Scientist: One arginine stands out on this target, a universal stress protein from Listeriaceae: it sits on a helix where both chains of our antibody Fv reach it.

The target sequence is MNQIFLASDGSPNALNATKEVIKLGAGFSEMQVTVITVIDTSEIKSAALDLKLDKDLLRLKHLKKIENTLGLLREADISHQVEILQGDPAERISQYISEHPADMLVLGSRGLNTIQEIVLGSVSHKLIKQADCPVLVVKR

The starting Fv is VH: EVKLVESGGDLVKPGGSLKLSCAASGFTFSSYTMSWVRQTPDKRLEWVATIRRRGGIIYYPDSVKGRFTISRDNAKNTLYLQIDSLKSEDTAIYFCARLDGGTIMAYWGQGTSVTVSS VL: DIVMTQSPATLSVTPGDRVSLSCRASQTIINLLHWYQQKSHESPRLLIKFANKLESGIPSRFSGSGSGSDFTLSINSVEPEDVGVYYCQNDFNNRYTFGGGTKLEIK

The two are predicted to dock like this:
């Protein structure tokens, strides 16, 4: 049984990671995907300071960000579910993985810069160091 | 033409067991996720089991977990629901449904009636 | 599980009326909301998928709207054959919960 965690913020890099997960699914018919997205602590704090905190609206905002990820998985008939976490993305995703074992964590990287270097986002860099499972970083 | 025909509904006593069947035709059965949905006498619809196309991934609501077992035989184009430890609240019409895209119950059978009565 | 609440429980109308049926989810489900019609002694029939997409073969007088947690099924001119019970259903995270239904009647 293949349990795959896919970290997505709905960005183009996350969609590229989603497409790579779909390719893996061609080889693993029993693959299950948990799509993980995180409401950052700073976003929660900012909404509270504005006296406009509505946790359902924050949840909706983040679900709308990943609609394309979920749509691609659905169109490919890949079994999946969504986990919406709150806190520091790297720490909360690492904690979730320690509590719910997976065969692999899949995430995107930031794109190449002008000098052709591979630039990892700060969350991806921390997850590679902290995760207790194999990590697949999808570049493009 | 997609066709789903349920059978095996009966009058049974509490604590008994029953196995329902759903015969599928008109489509490639092994390519589709299938579900069981029941309709209680008060007309409420309740999803009770889902099985993905190859049978390795199965979902149940908490209300029936441990008593209900969904299975499929792709060689026979047949979906099954085993119901153990029957309770009066299991009295319902049981429909099988074909899910399009693993999510949408686009085709429903006619249903088979289960009555649990002492 | 996500609770789906439908209102009103019963709606009595005259043919030609425009009607709206409400469905509310206990938490956001994006657009993962589908509508079904069940006529007396029949199986449910899919009307609307993904909140607002009309299923093939369904009359254009039916439409759906909403996203997040509040959804509406509209019939812009009720016909006598529209009598029946209407159910909303979410499929969020592989759990398929139905609303309690709205019964549509003709006066």
């Amino acid at each position: 049984m293949n349990q795959i965690f896919l970290a997505s913020d709905g960005s183009p890099n996350a969609l590229n990671a989603t497409k790579e997960v779909i390719k893996l699914g061609a080889g693993f018919s029993e693959m299950q995907v948990t799509v993980i997205t995180v409401i950052d602590t700073s976003e929660i704090k900012s909404a509270a300071l504005d006296l406009k905190l509505d946790k359902d609206l924050l949840r909706l905002k983040h679900l709308k960000k990943i609609e394309n990820t979920l749509g691609l998985l659905r169109e490919a008939d890949i079994s999946h579910q969504v986990e919406i976490l709150q806190g520091d993305p790297a720490e909360r995703i690492s904690q979730y993985i320690s509590e719910h074992p997976a065969d692999m964590l899949v995430l995107g990287s930031r794109g190449l810069n002008t000098i052709q270097e591979i630039v990892l986002g700060s969350v991806s860099h921390k997850l590679i160091k902290q995760a207790d499972c194999p990590v697949l970083v999808v570049k493009r | 033409e997609v066709k789903l025909v349920e059978s095996g509904g009966d009058l049974v006593k509490p604590g008994g067991s029953l196995k329902l069947s759903c015969a599928a035709s008109g489509f490639t059965f092994s390519s589709y996720t299938m579900s069981w949905v029941r309709q209680t006498p008060d007309k409420r619809l309740e999803w009770v089991a889902t099985i993905r196309r190859r049978g390795g991934i199965i979902y149940y609501p908490d209300s029936v977990k441990g008593r209900f077992t969904i299975s499929r035989d792709n060689a026979k184009n047949t979906l099954y629901l085993q119901i153990d430890s029957l309770k009066s609240e299991d009295t319902a019409i049981y429909f099988c449904a074909r899910l399009d895209g693993g999510t949408i119950m686009a085709y429903w059978g006619q249903g088979t009636s289960v009555t649990v009565s002492s | 599980d996500i609770v789906m609440t439908q209102s009103p429980a019963t709606l009595s109308v005259t043919p030609g009326d425009r009607v709206s049926l409400s469905c509310r989810a206990s938490q956001t489900i994006i657009n993962l909301l589908h509508w079904y019609q069940q006529k007396s002694h029949e199986s449910p029939r899919l009307l609307i998928k993904f909140a607002n997409k009309l299923e093939s073969g369904i009359p254009s007088r039916f439409s759906g709207s909403g996203s997040g947690s509040d959804f509406t099924l509209s019939i812009n001119s009720v016909e006598p054959e529209d009598v029946g019970v209407y159910y909303c259903q979410n499929d969020f995270n592989n759990r398929y919960t139905f609303g309690g239904g709205t019964k549509l009647e003709i006066k």

Numbering runs sequentially along each chain, with H: and L: marking heavy and light residues and no prefix for the target. What surrounds that arginine?

Colleague: Every structure and effect here is a prediction, and none rests on a binding measurement. Arg74 lies against H:Thr103 and L:Phe50. Nearby, the heavy chain meets loops carrying acidic Glu30 and Asp77. The light chain covers the helix around Leu63 and a strand from His80 to Val82.

Scientist: What happens with L:L32I in CDR-L1 and L:F92Y in CDR-L3?

Colleague: Predicted binding is reduced. Originally L:Leu32 grazes Arg74 and L:Phe92 rests on Leu63, but the mutant has no reliable pose to compare. A hydroxyl may be unwelcome beside that hydrophobic leucine, though either mutation could be responsible. We keep the starting design.

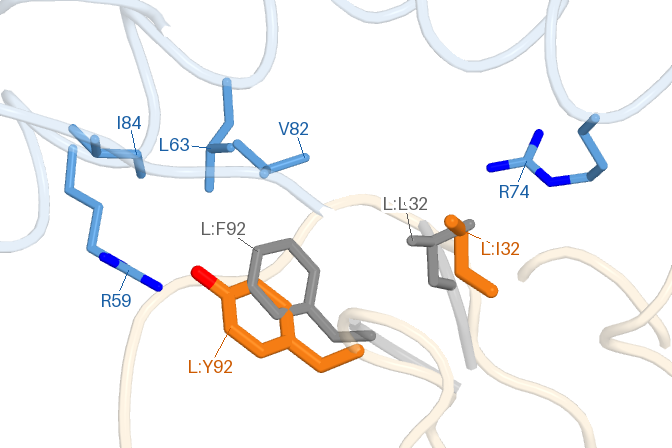
L:F92Y and L:L32I overlaid on the earlier pose near Leu63, Arg74 and Val82, with old side chains gray, new ones orange and target residues blue. In every panel, a dashed line is a polar contact in that particular model; the text follows the consensus of the predictions, so the two can differ.

Scientist: And H:R54P in CDR-H2 with L:N94H in CDR-L3?

Colleague: That gives a predicted gain. The proline only brushes Ser29, where the arginine made fuller contact, and the histidine trades a hydrogen bond to the His80 backbone for packing against Gln81. Elsewhere, Arg74 gains a salt bridge with L:Asp91 and a hydrogen bond with H:Thr103, while L:Phe92 reaches Val82. The benefit may come from this closer fit. This mutant becomes the working design.

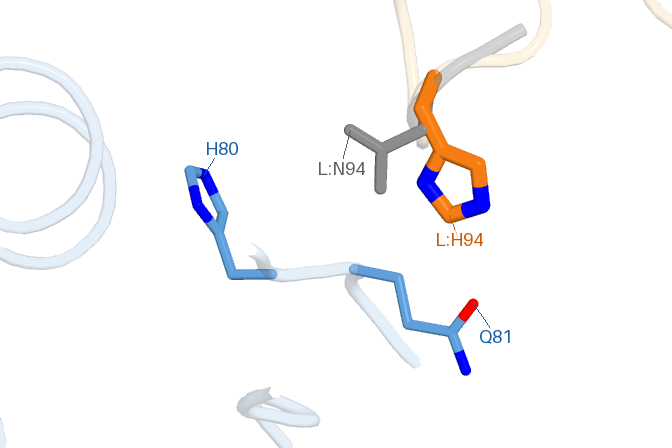
L:N94H with His80 and Gln81.

Scientist: How about H:I57V in CDR-H2 with L:I30F in CDR-L1?

Colleague: Predicted binding is much weaker. In the working design, H:Ile57 lies across Glu30 and Gln32, and L:Ile30 touches Leu63. Valine may fall short, or phenylalanine may crowd the helix, but the mutant's placement is too uncertain to tell. Both isoleucines stay.

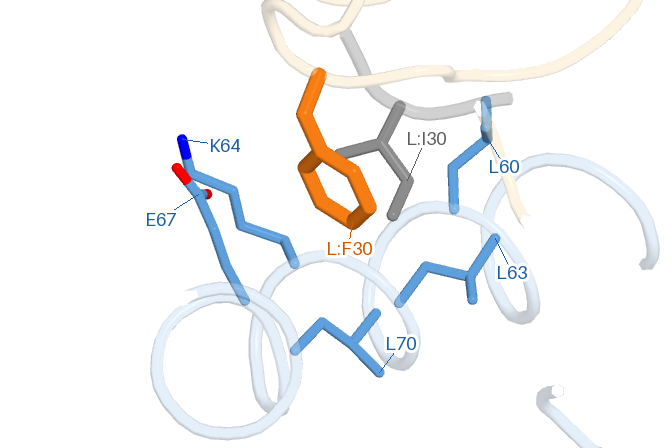
L:I30F with Leu63, Lys64 and Glu67.

Scientist: What do L:N31G in CDR-L1 and L:N93K in CDR-L3 do?

Colleague: They bring a large predicted loss and are dropped. L:Asn31 only skims Glu67, whereas L:Asn93 leans on Gln81 and hydrogen-bonds to the Val82 backbone. No dependable pose emerges. A long lysine could struggle to replace that short amide, and glycine could loosen its loop.

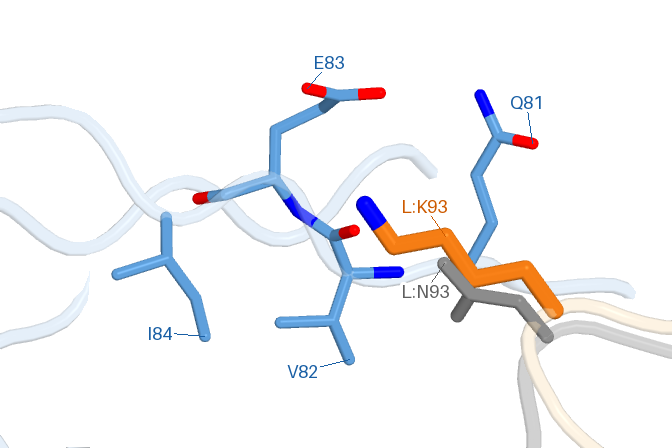
L:N93K overlaid on the earlier pose beside Gln81 and Val82.

Scientist: Suppose we take L:N93D instead, with L:F50R in CDR-L2?

Colleague: Again predicted binding falls sharply, with no trustworthy pose, so neither is kept. Aspartate matches asparagine's size but lacks its side-chain hydrogen-bond donor, which may matter at Val82. Arginine would also put a positive charge where L:Phe50 touches the positive Arg74.

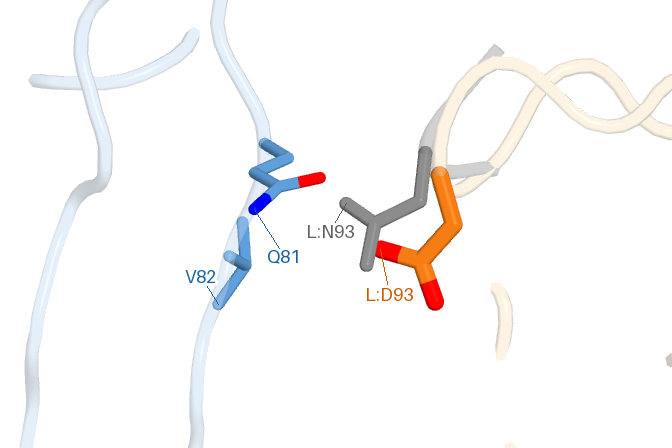
L:N93D overlaid on the earlier pose beside Gln81 and Val82.

Scientist: What about H:G101S in CDR-H3 alongside L:F92Y?

Colleague: The predicted loss is large, and the working design stands. H:Gly101 has only glancing contact with Arg74 and Asp77, while L:Phe92 covers Leu63 and Val82. The new contacts are uncertain, but both mutants with this tyrosine lose ground, hinting that the patch prefers a nonpolar ring.

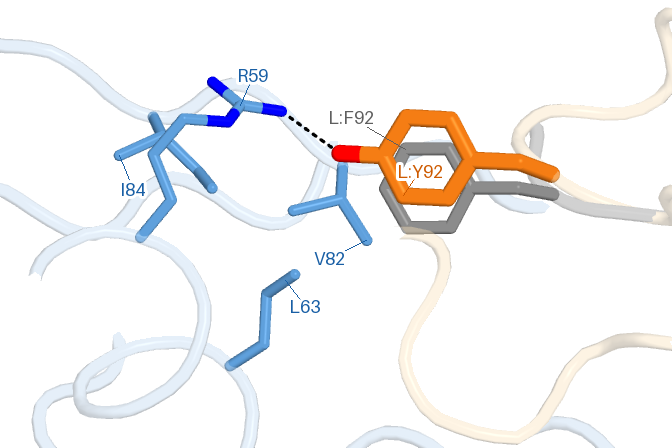
L:F92Y with Arg59, Leu63 and Val82.

Scientist: And L:T28I in CDR-L1 with L:F92R?

Colleague: Predicted binding is greatly reduced, so both are discarded. L:Thr28 normally sits against Arg59 and Leu60, and the mutant cannot be placed with confidence. An arginine would bring charge to hydrophobic Leu63 and Val82, a plausible cost, though the bulkier isoleucine may contribute.

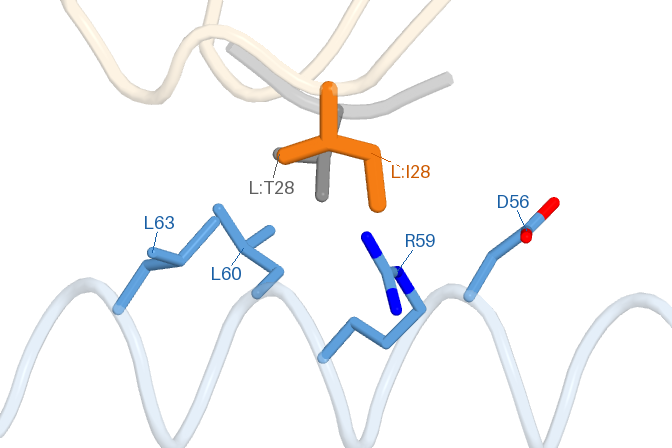
L:T28I with Arg59, Leu60 and Leu63.

Scientist: How does H:G101L fare with L:F92A?

Colleague: It shows another large predicted loss and is set aside. Alanine removes the ring that covers Leu63 and Val82, and leucine adds nonpolar bulk near charged Arg74 and Asp77. Without a credible pose, either explanation remains a guess.

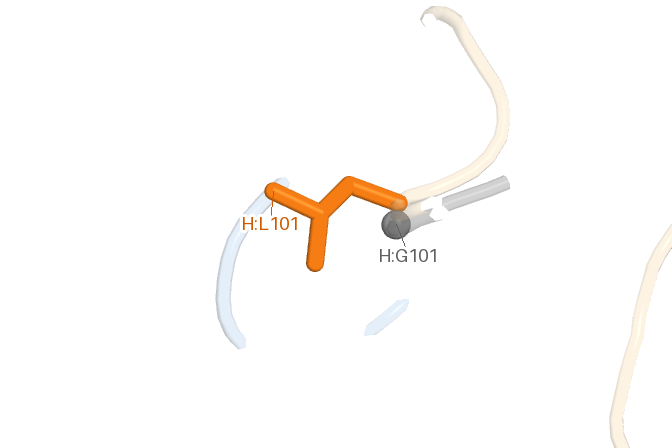
H:G101L overlaid on the earlier pose, with no target residue close enough to draw.

Scientist: What comes of L:Q27N in CDR-L1 and L:F50I?

Colleague: Weaker predicted binding. The asparagine preserves glutamine's hydrogen bond to Arg59 and adds packing there, but the isoleucine hardly reaches Arg74. That suggests a short, branched side chain covers the arginine less well than phenylalanine. Neither goes forward.

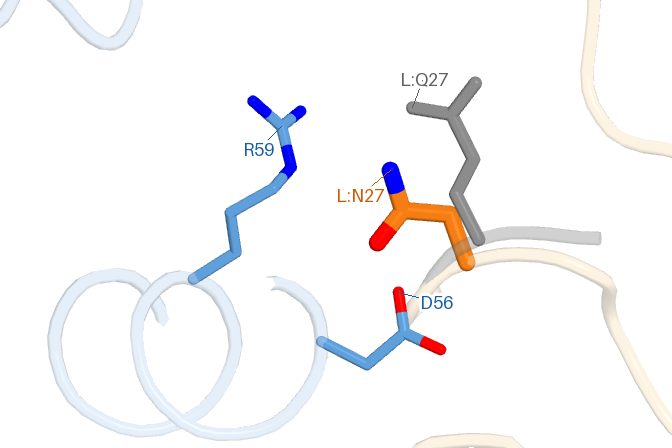
L:Q27N with Asp56 and Arg59.

Scientist: And H:R52Y with H:I57L, both in CDR-H2?

Colleague: Predicted binding drops steeply, so we keep neither. H:Arg52 forms a salt bridge with Asp77, hydrogen-bonds to its backbone and touches Ser79. Tyrosine cannot supply that charge, and leucine may fit Glu30 and Gln32 differently, although the mutant's pose is unresolved.

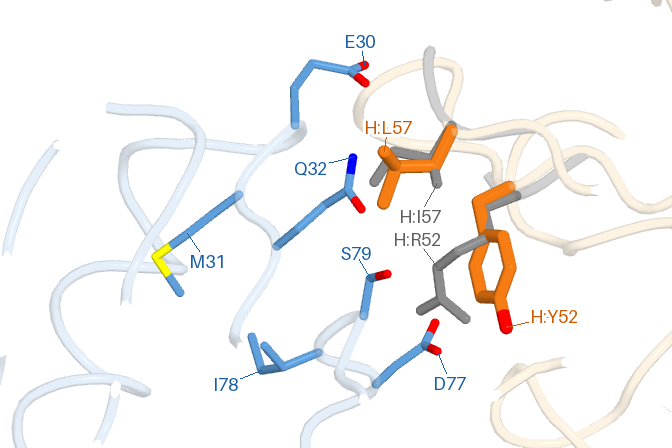
H:R52Y and H:I57L overlaid on the earlier pose near Glu30, Gln32, Asp77 and Ser79.

Scientist: What about H:I104P in CDR-H3 with L:F50M?

Colleague: Predicted binding is improved, and both join the working design. Methionine lies against Arg74 as phenylalanine does, so an aromatic ring appears unnecessary. Neither isoleucine nor proline at H:104 has a lasting target contact, and H:Thr103 loses its packing against Arg74. The contacts don't explain this gain, though proline might steady the loop.

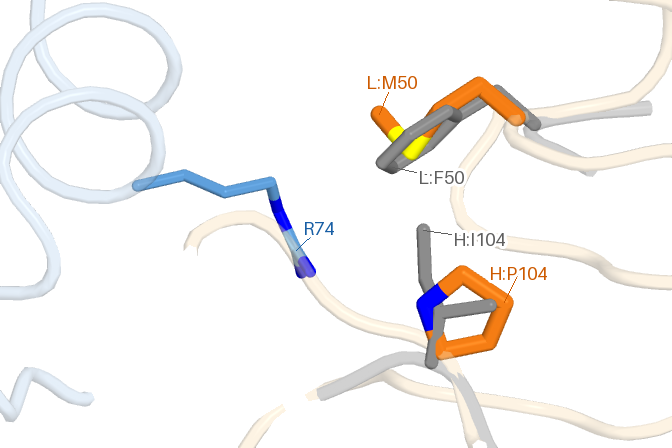
L:F50M and H:I104P, with Arg74 of the target.

Scientist: What happens with H:G101K and L:L32Y?

Colleague: Predicted binding is stronger. Lysine settles against Asp77, which glycine only brushes, and its charge may suit that acidic neighbor, although no salt bridge appears. Tyrosine turns leucine's marginal contact with Arg74 into real packing and hydrogen-bonds to His80. H:Tyr59 also gains a hydrogen bond to Gln32. Either mutation could drive the gain, and both are carried forward.

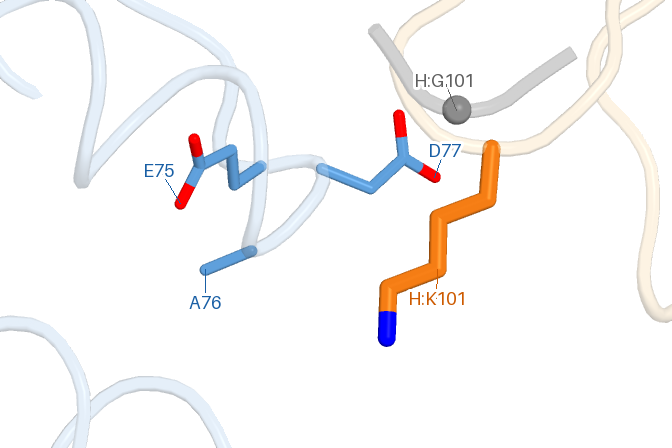
H:G101K with Glu75, Ala76 and Asp77.

Scientist: And H:G56Y in CDR-H2 with H:K101E?

Colleague: That is a predicted loss. The backbone hydrogen bond from H:Gly56 to Glu30 disappears, and tyrosine makes only slight contact there. Glutamate still touches Asp77, adding a backbone hydrogen bond to it and packing against Ser79. The missing Glu30 bond, or the acid beside Asp77, may outweigh those additions. Glycine and lysine stay.

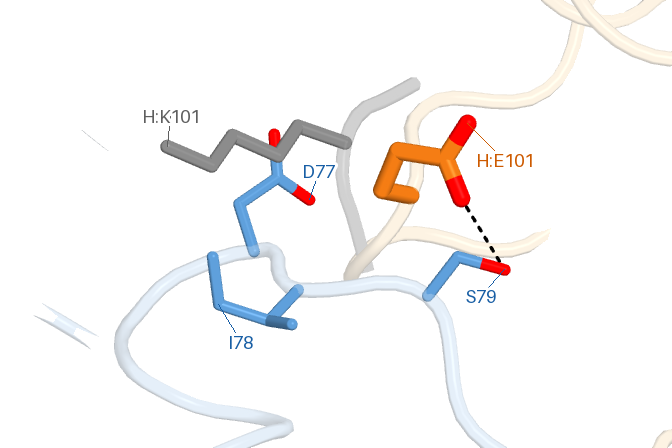
H:K101E near Asp77 and Ser79, with the old binder overlaid on the new pose.

Scientist: How do H:R53K in CDR-H2 and L:N93T compare?

Colleague: Predicted binding is reduced, and both are left out. Lysine retains the salt bridge with Asp77 but not arginine's hydrogen bond to its backbone. Threonine loses asparagine's hold on Gln81 and Val82. The contacts of H:Gly56 with Glu30, H:Lys101 with Asp77 and L:Tyr32 with His80 also go, suggesting that preserving charge or polarity isn't enough.

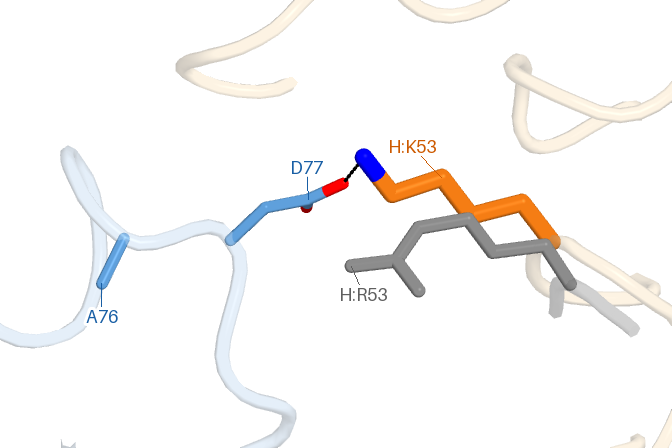
H:R53K with Ala76 and Asp77.

Scientist: What about H:P54D with H:G102S in CDR-H3?

Colleague: Predicted binding is far weaker. Where proline skims Ser29 and Glu30, aspartate presses against Glu30 and makes a backbone hydrogen bond, but brings like charges together. Serine loses glycine's backbone hydrogen bonds to Arg74 and Asp77. H:Arg52 also gives up its bonds to Asp77, and H:Gly56 its bond to Glu30. Repulsion or a reshaped CDR-H3 could be unsettling the heavy chain. Neither mutation is kept.

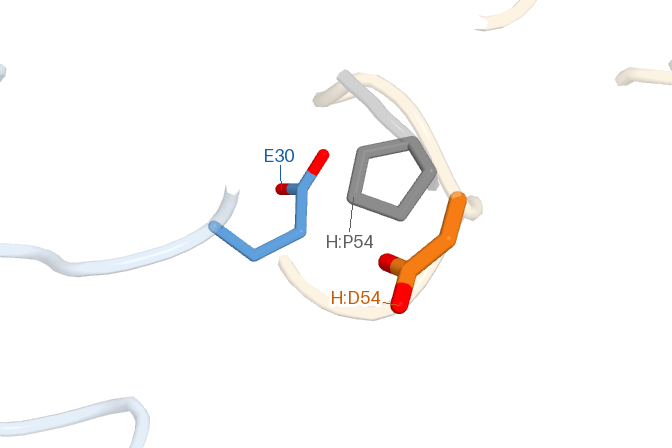
H:P54D beside Glu30, with the old binder overlaid on the new pose.

Scientist: Which design comes out best overall?

Colleague: The one carrying H:R54P, H:G101K, H:I104P, L:L32Y, L:F50M and L:N94H. Its predicted binding is much stronger than the starting design's, with moderate confidence in the interface.

Its sequence is VH: EVKLVESGGDLVKPGGSLKLSCAASGFTFSSYTMSWVRQTPDKRLEWVATIRRPGGIIYYPDSVKGRFTISRDNAKNTLYLQIDSLKSEDTAIYFCARLDKGTPMAYWGQGTSVTVSS VL: DIVMTQSPATLSVTPGDRVSLSCRASQTIINYLHWYQQKSHESPRLLIKMANKLESGIPSRFSGSGSGSDFTLSINSVEPEDVGVYYCQNDFNHRYTFGGGTKLEIK

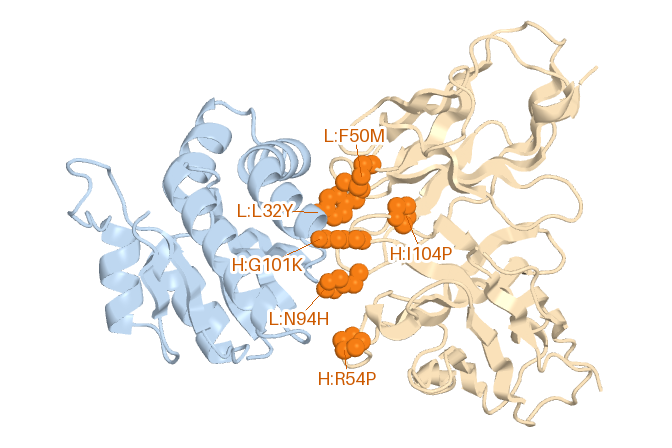
The whole final complex, with the target pale blue, the binder pale orange and side chains that differ from the start as orange spheres.

Scientist: So what does this target want from a binder?

Colleague: Because the mutations come in pairs, individual preferences are inferences. Around Asp77, the predictions favor positive side chains: H:Arg52 and H:Arg53 for salt bridges and backbone bonds, with H:Lys101 alongside. Around Arg74, they favor the opposite charge of L:Asp91 and side chains long enough to lie against it, such as L:Tyr32 and L:Met50.

Leu63 and Val82 suit the nonpolar ring of L:Phe92, with L:Ile30 also covering Leu63. From Ser79 to Val82, the predictions favor hydrogen-bonding partners, notably L:Asn93 and L:His94, which in the final design bonds to Ser79 and the His80 backbone. H:Ile57 and H:Tyr59 hold the region around Gln32, and glycines at H:56 and H:102 let the backbone itself bond to the target.

They disfavor replacing those glycines, L:Phe92 or L:Asn93, shortening the side chain at L:50, or placing acids beside Glu30 and Asp77 or another arginine against Arg74.